A helical surface that mixes hydrophobic side chains with acidic and amide groups poses a double problem: a binder has to cover the greasy parts without stranding polar groups away from water. Here that surface belongs to a three-helix bundle dimerization domain-containing protein from Microbacterium, and the binder is a nanobody. Every structure, and every verdict on whether binding rises, falls or holds, comes from computation rather than measurement.

Target sequence: MSATNPHDEYEALLYATERLLRRFPDVAEEAILQLIAGEVATFDHAKFRDYVPVLVEGRVRRQLQRTARGTAADTLLAS

Starting nanobody: QVQLVESGGGLVQAGGSLRLACIASGRTSNIFVMAWFRQAPGKEREFVAAIITIIGSTYYGESVKGRFTISRDNAKNTVYLQMNRLKPEDTAVYFCAAGNNVSKREILSGGGYFWGQGTQVTVSS

In silico complex, binder last:
């Protein structure tokens, strides 16, 4: 099913959210939700929205994987 | 760039019920929290209820817990506030609020929201 319908995009984001919460149980739910909200905002003006939930999930997952490896924490401490 | 329109307010006798609705329009893709606040004459604005729209988690103020229920329409940017067992002290202007900060502190504080114009609820004894 295409994600161009707002209802379909919302459901896809719901499932993406559930997958991320399950995959990163040691990360606070609030933090994951805030990352998802921030990434959705980057697509606010996108004309072609079919892959927005997939792209959001991928971006949040990669960011969480980097943080789990300690790279983001080291960078923040250095600044 | 988000417009919020409340409806469903009115006059009701103590013990009665009302259902408020808030419809969000405009740039709604960034709305992750919808909430209700209320303000009685001469009082500070008070948190009533909130819902995190993606996961359905809800929060309630102590004075309304067990009597009010916040819910959303799965297909729409609409939230409802079902108000049961209304008391005269529930009399206030009820404001819909929408935002994207999902931390509990920010949800309860009322900062960082877009606001509706409000709908009057009057509970007579």
């Amino acid at each position: 099913m295409s994600a161009t319908n707002p209802h379909d995009e919302y459901e896809a984001l719901l499932y993406a959210t559930e997958r991320l919460l399950r995959r990163f149980p040691d990360v606070a739910e609030e933090a994951i939700l805030q990352l998802i909200a921030g990434e959705v905002a980057t697509f606010d003006h996108a004309k072609f929205r079919d892959y927005v939930p997939v792209l959001v999930e991928g971006r949040v997952r990669r960011q969480l994987q980097r943080t789990a490896r300690g790279t983001a924490a080291d960078t923040l401490l250095a600044s | 760039q988000v417009q919020l329109v409340e409806s469903g307010g009115g006059l009701v006798q103590a013990g009665g019920s009302l259902r408020l609705a808030c419809i969000a329009s405009g740039r709604t893709s960034n709305i992750f929290v919808m909430a209700w606040f209320r303000q009685a004459p001469g009082k500070e604005r008070e948190f009533v209820a909130a819902i995190i729209t993606i996961i359905g988690s809800t929060y309630y103020g102590e004075s309304v817990k067990g009597r009010f229920t916040i819910s959303r329409d799965n297909a729409k940017n609409t939230v409802y506030l079902q108000m049961n067992r209304l008391k005269p002290e529930d009399t206030a202007v009820y404001f819909c609020a929408a935002g994207n900060n999902v931390s509990k502190r920010e949800i309860l504080s009322g900062g960082g929201y877009f606001w509706g114009q409000g709908t009057q609820v009057t509970v007579s004894s």

Numbering runs sequentially along each chain, without an antibody scheme. Each mutant is compared with the baseline, the best design up to that point.

## Mutant 1: S29G

Ser29, in the binder's CDR1, hydrogen-bonds to Asp44 in a target loop. S29G is likely a setback. The mutant has no reliable pose. Glycine removes the hydroxyl and also loosens the backbone, which may make CDR1 costlier to hold in place.

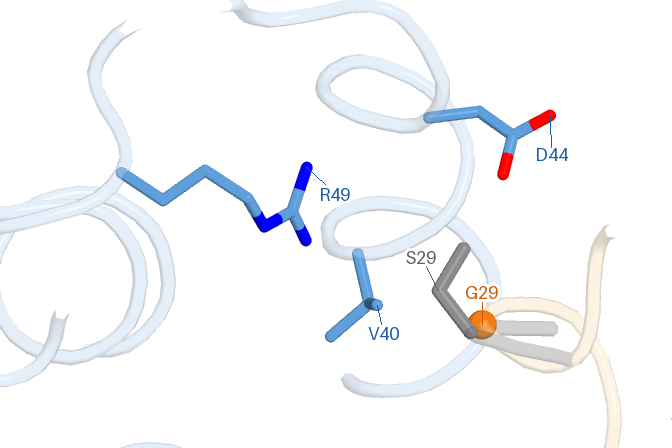
S29G overlaid on the baseline pose near Val40, Asp44 and Arg49, with the old side chain gray, the new one orange and target residues blue. These views use one predicted model apiece and draw its polar contacts as dashes; a bond that most other predictions lack is treated as absent in the text.

## Mutant 2: F32N

Phe32 of CDR1 rests against Ile36, Ala37 and Val40 on a target helix. The model suggests that F32N leaves affinity lower than before. No convincing complex emerges, probably because a small amide covers little of this hydrophobic patch and finds no side chain there to hydrogen-bond with.

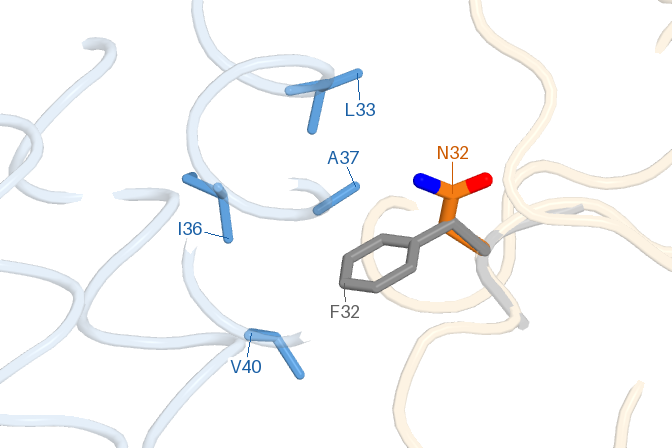
F32N overlaid on the baseline pose by target Leu33, Ile36, Ala37 and Val40.

## Mutant 3: R27G/S29T/F32I

These swaps replace Ser29, Phe32 and a third CDR1 residue, Arg27, which forms a salt bridge with target Asp44 and leans on His45. Relative to the baseline, the trio seems to disfavor complex formation. Its placement is uncertain. Losing both a charge and a ring is a plausible cause, but the effects cannot be separated.

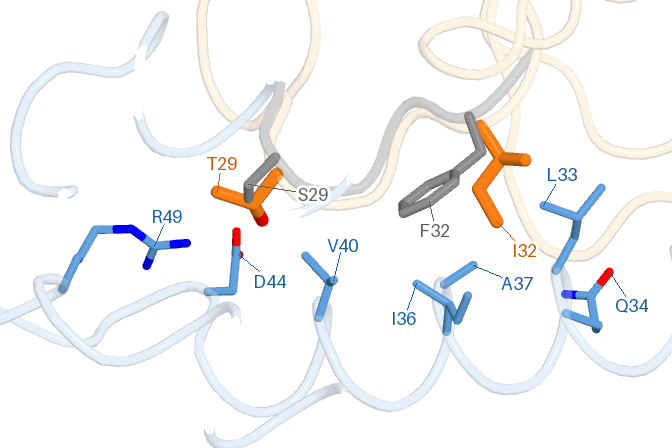
F32I and S29T overlaid on the baseline pose near target Ile36, Val40 and Asp44.

## Mutant 4: S29R/N100E/K104L

Besides Ser29, this mutant alters two CDR3 residues: Asn100, which has a backbone hydrogen bond with target Gln34, and Lys104, which grazes target Glu30. The combination is predicted to be a step back, with no dependable pose. Adding an acid and removing a base may suit this acidic target poorly, though no one swap can be blamed.

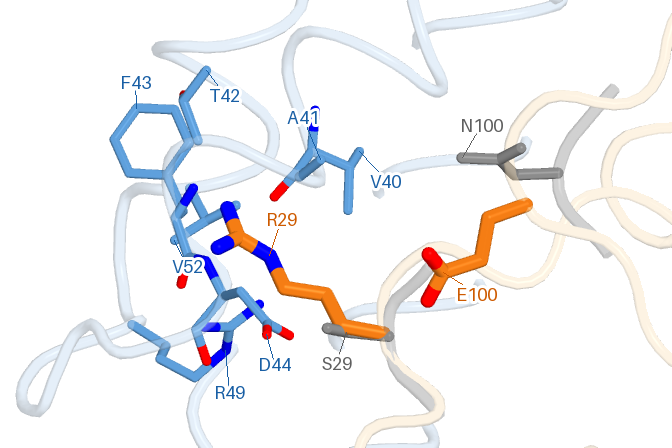
S29R and N100E overlaid on the baseline pose, with target Val40, Ala41, Asp44 and Arg49.

## Mutant 5: S29M

Methionine replaces the serine that hydrogen-bonds to target Asp44. The model suggests that affinity stays about where it was. Met29 lies against target Glu9 and Tyr10 instead, so new packing may offset the lost bond. The position evidently has room for a longer side chain, but Ser29 stays in the baseline.

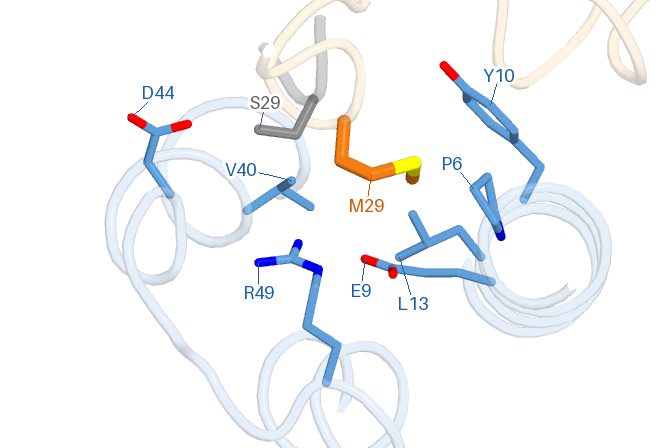
S29M among target Glu9, Tyr10, Asp44 and Arg49.

## Mutant 6: F32L

Leucine replaces the ring that covers target Ile36, Ala37 and Val40. F32L appears to work against complex formation, and the mutant cannot be placed with confidence. Since leucine is also hydrophobic, the patch probably needs the breadth or flat shape of phenylalanine too.

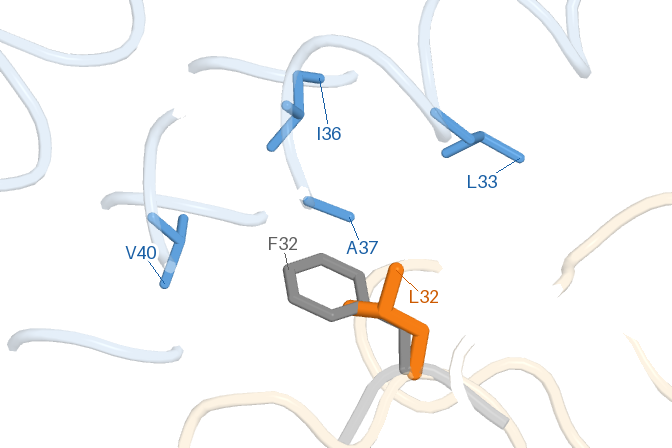
F32L beside target Leu33, Ile36, Ala37 and Val40.

## Mutant 7: I55T

Ile55, in CDR2, packs against target Leu33. I55T is likely an improvement and joins the baseline. Thr55 keeps that contact, while binder Thr53 trades a backbone hydrogen bond to target Tyr10 for packing against it. These contacts do not clearly explain the gain. A smaller, partly polar branch may simply fit better at the rim of the hydrophobic patch.

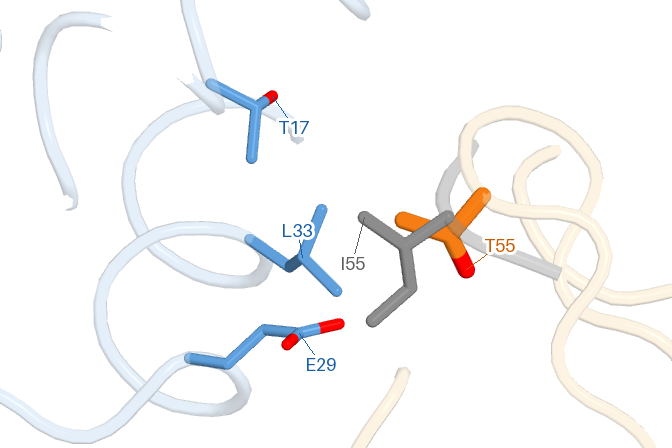
I55T with target Thr17, Glu29 and Leu33.

## Mutant 8: S103Y

Ser103 of CDR3 touches only Glu30 on the target. The model suggests that S103Y leaves affinity higher than before. Tyr103 spans target Glu30, Ala31 and Gln34. Its ring probably covers more of the helix, while its hydroxyl suits the polar surroundings. The swap is carried forward alongside I55T.

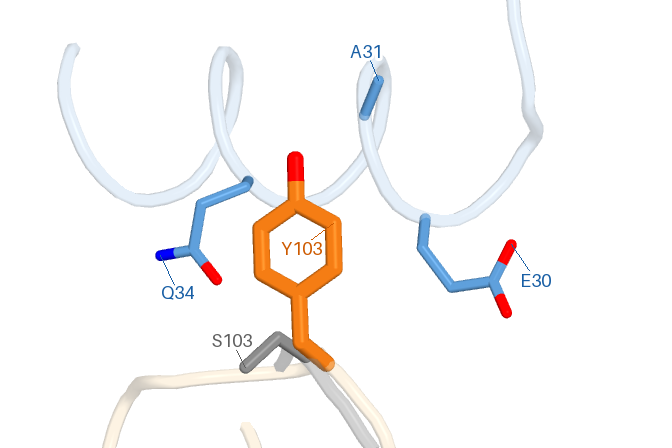
S103Y with target Glu30, Ala31 and Gln34.

## Mutant 9: R27G/T28S/I31L

In the current baseline, Arg27 holds target Asp44 through a salt bridge and a hydrogen bond to its backbone, and also bonds to His45. Thr28 and Ile31, both in CDR1, each have a backbone hydrogen bond with target Tyr10. Together the swaps seem to disfavor complex formation strongly, leaving no credible pose. Losing arginine's bonds is an obvious suspect, but the other two swaps remove beta-branching and could reshape the loop.

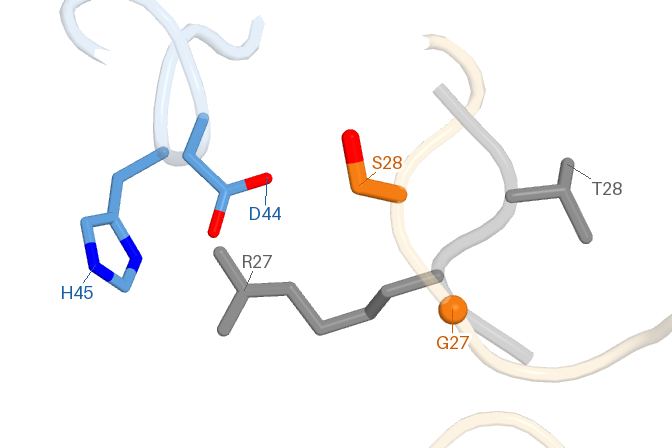
R27G and T28S overlaid on the baseline pose near target Asp44 and His45.

## Mutant 10: T55I

Thr55, in contact with target Leu33, reverts to isoleucine, this time with Tyr103 present. T55I is likely a major setback, and the pose becomes uncertain. The result agrees with mutant 7. Both residues can reach Leu33, so the contacts leave the strength of this preference unexplained.

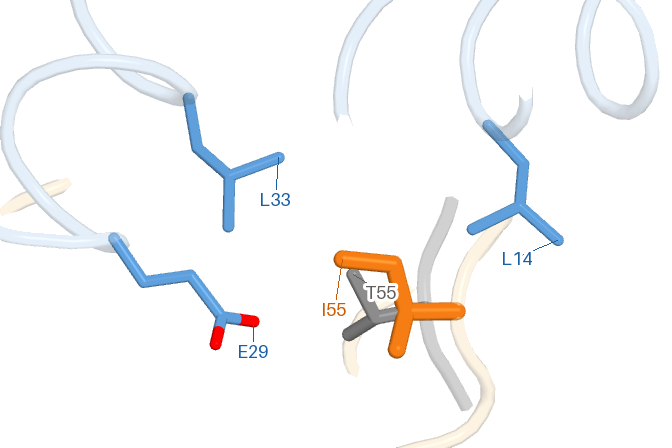
T55I overlaid on the baseline pose by target Leu14, Glu29 and Leu33.

## Mutant 11: R27Y

Tyrosine replaces the arginine that grips target Asp44 and His45. Modelled affinity ends up far lower than before. Tyr27 merely rests on Asp44, and the binder shifts: Thr28 and Ile31 lose their bonds to target Tyr10, and Ile54 leaves target Leu33. This suggests that the charge pair helps position the whole interface, which a neutral ring cannot do.

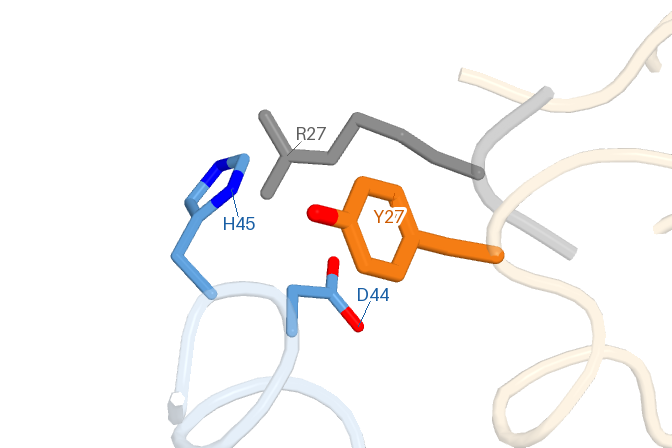
R27Y with target Asp44 and His45.

## Mutant 12: F32E

Phe32 sits on target Ala37 and Val40 in this baseline. F32E seems to hinder complex formation severely, and no trustworthy pose is found. A carboxylate here would probably have to shed its water against nonpolar side chains, with no positive partner to compensate.

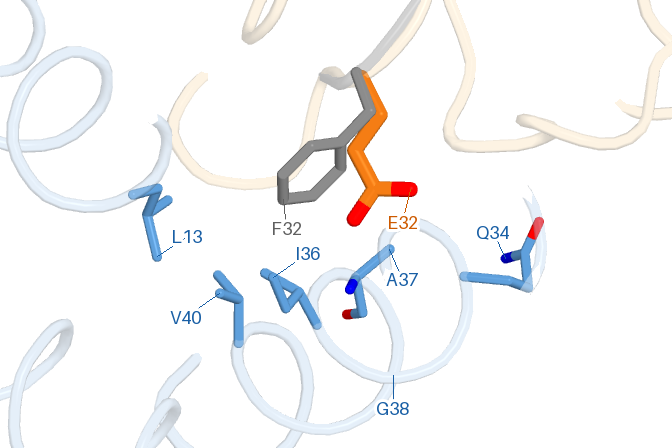
F32E overlaid on the baseline pose near target Leu13, Ile36, Ala37 and Val40.

## Mutant 13: R27K/S29W/T53M

Arg27 bonds to target Asp44 and His45, Ser29 now only brushes target Val40, Asp44 and Arg49, and Thr53 of CDR2 packs against target Tyr10. The triple swap is likely a large improvement, and all three changes enter the baseline.

Lys27 keeps the salt bridge without arginine's extra hydrogen bonds. Trp29 hydrogen-bonds to Asp44 and lies against both Asp44 and Arg49, while Met53 stays on Tyr10. Binder Asn30 loses its contact with target Ala41. Tryptophan, offering a broad face and a hydrogen-bond donor, is an attractive explanation, but none of these swaps is tested alone.

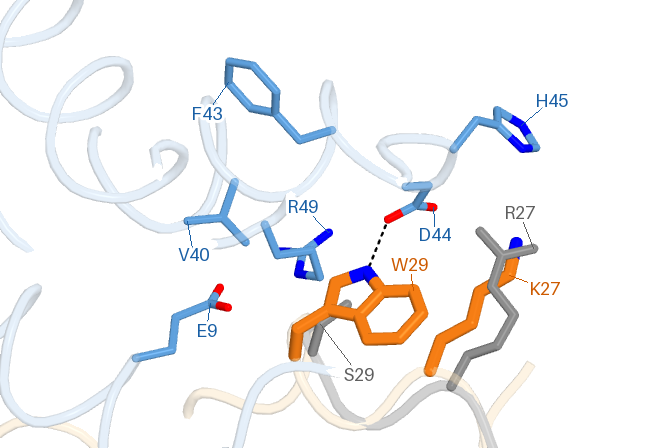
S29W and R27K with target Asp44, His45 and Arg49.

## Mutant 14: F32Y

Phe32 now contacts target Leu13 as well as Ile36, Ala37 and Val40. The model suggests that F32Y leaves affinity far below the baseline's. One added hydroxyl is enough to lose a well-defined pose, perhaps because it crowds the patch or becomes buried without a partner.

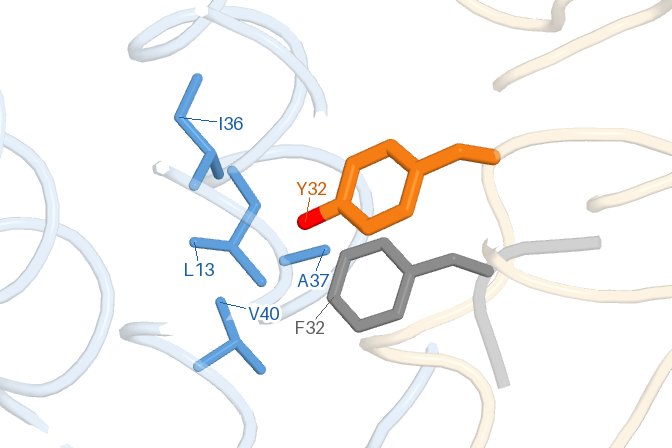
F32Y with target Leu13, Ile36, Ala37 and Val40.

## Mutant 15: I31L/F32Y/T55I

Ile31 has a backbone hydrogen bond with target Tyr10, Phe32 covers the hydrophobic patch, and Thr55 meets target Leu33. This set seems to disfavor complex formation heavily, and the binder's placement is unresolved. F32Y and T55I are each predicted to be damaging alone, so little can be learned about I31L.

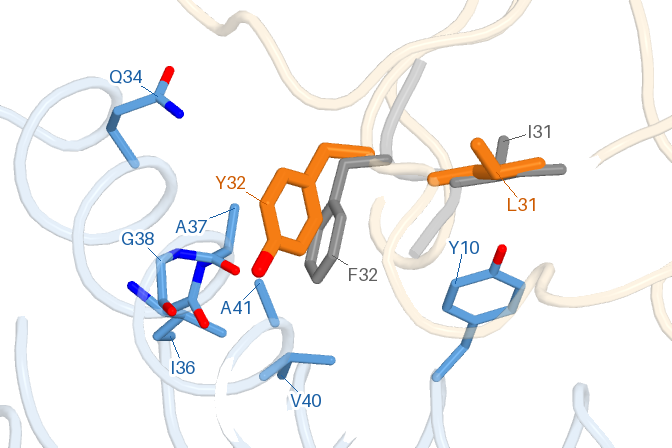
F32Y and I31L overlaid on the baseline pose near target Tyr10, Ile36, Ala37 and Val40.

## Mutant 16: T28D

Thr28 is linked to target Tyr10 by a backbone hydrogen bond. T28D is likely a serious setback, with no reliable pose. Losing a side chain need not break a backbone bond, so the contact alone does not explain this. Aspartate may repel nearby target Asp44 or disturb the shape of CDR1.

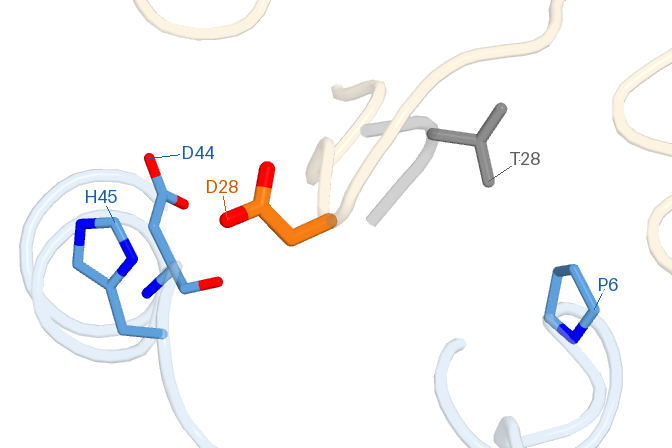
T28D overlaid on the baseline pose near target Pro6, Asp44 and His45.

## What the target wants

The best design is mutant 13, which carries R27K/S29W/T53M/I55T/S103Y. It is predicted to bind far better than the starting nanobody, and its interface is modelled with confidence.

Final nanobody: QVQLVESGGGLVQAGGSLRLACIASGKTWNIFVMAWFRQAPGKEREFVAAIIMITGSTYYGESVKGRFTISRDNAKNTVYLQMNRLKPEDTAVYFCAAGNNVYKREILSGGGYFWGQGTQVTVSS

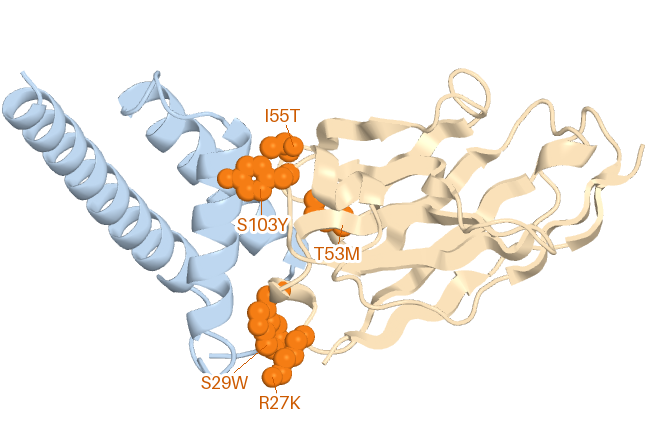
The final complex, with the target pale blue, the binder pale orange and side chains that differ from the start as orange spheres.

The predictions favor phenylalanine at binder position 32, over the target's Leu13, Ile36, Ala37 and Val40. Every replacement tested alone fares worse, whether smaller, polar, charged or just one hydroxyl larger. They also favor lysine or arginine at 27, paired with target Asp44. Position 29 accepts bulk, and its tryptophan, against target Asp44 and Arg49, belongs to the best combination along with Met53 on target Tyr10.

Along the target helix bearing Leu33 and Gln34, the preference is for a small, partly polar threonine at binder position 55 and a broad tyrosine at 103. Binder Ile54 and Val102 add hydrophobic packing, and backbone hydrogen bonds tie binder residues 28 and 31 to target Tyr10, and 100 and 102 to target Gln34, though the value of these contacts is not tested separately. The binder changes to avoid, on these predictions, are losing the positive charge at 27, an acid at 28, glycine at 29, replacing Phe32 and restoring isoleucine at 55.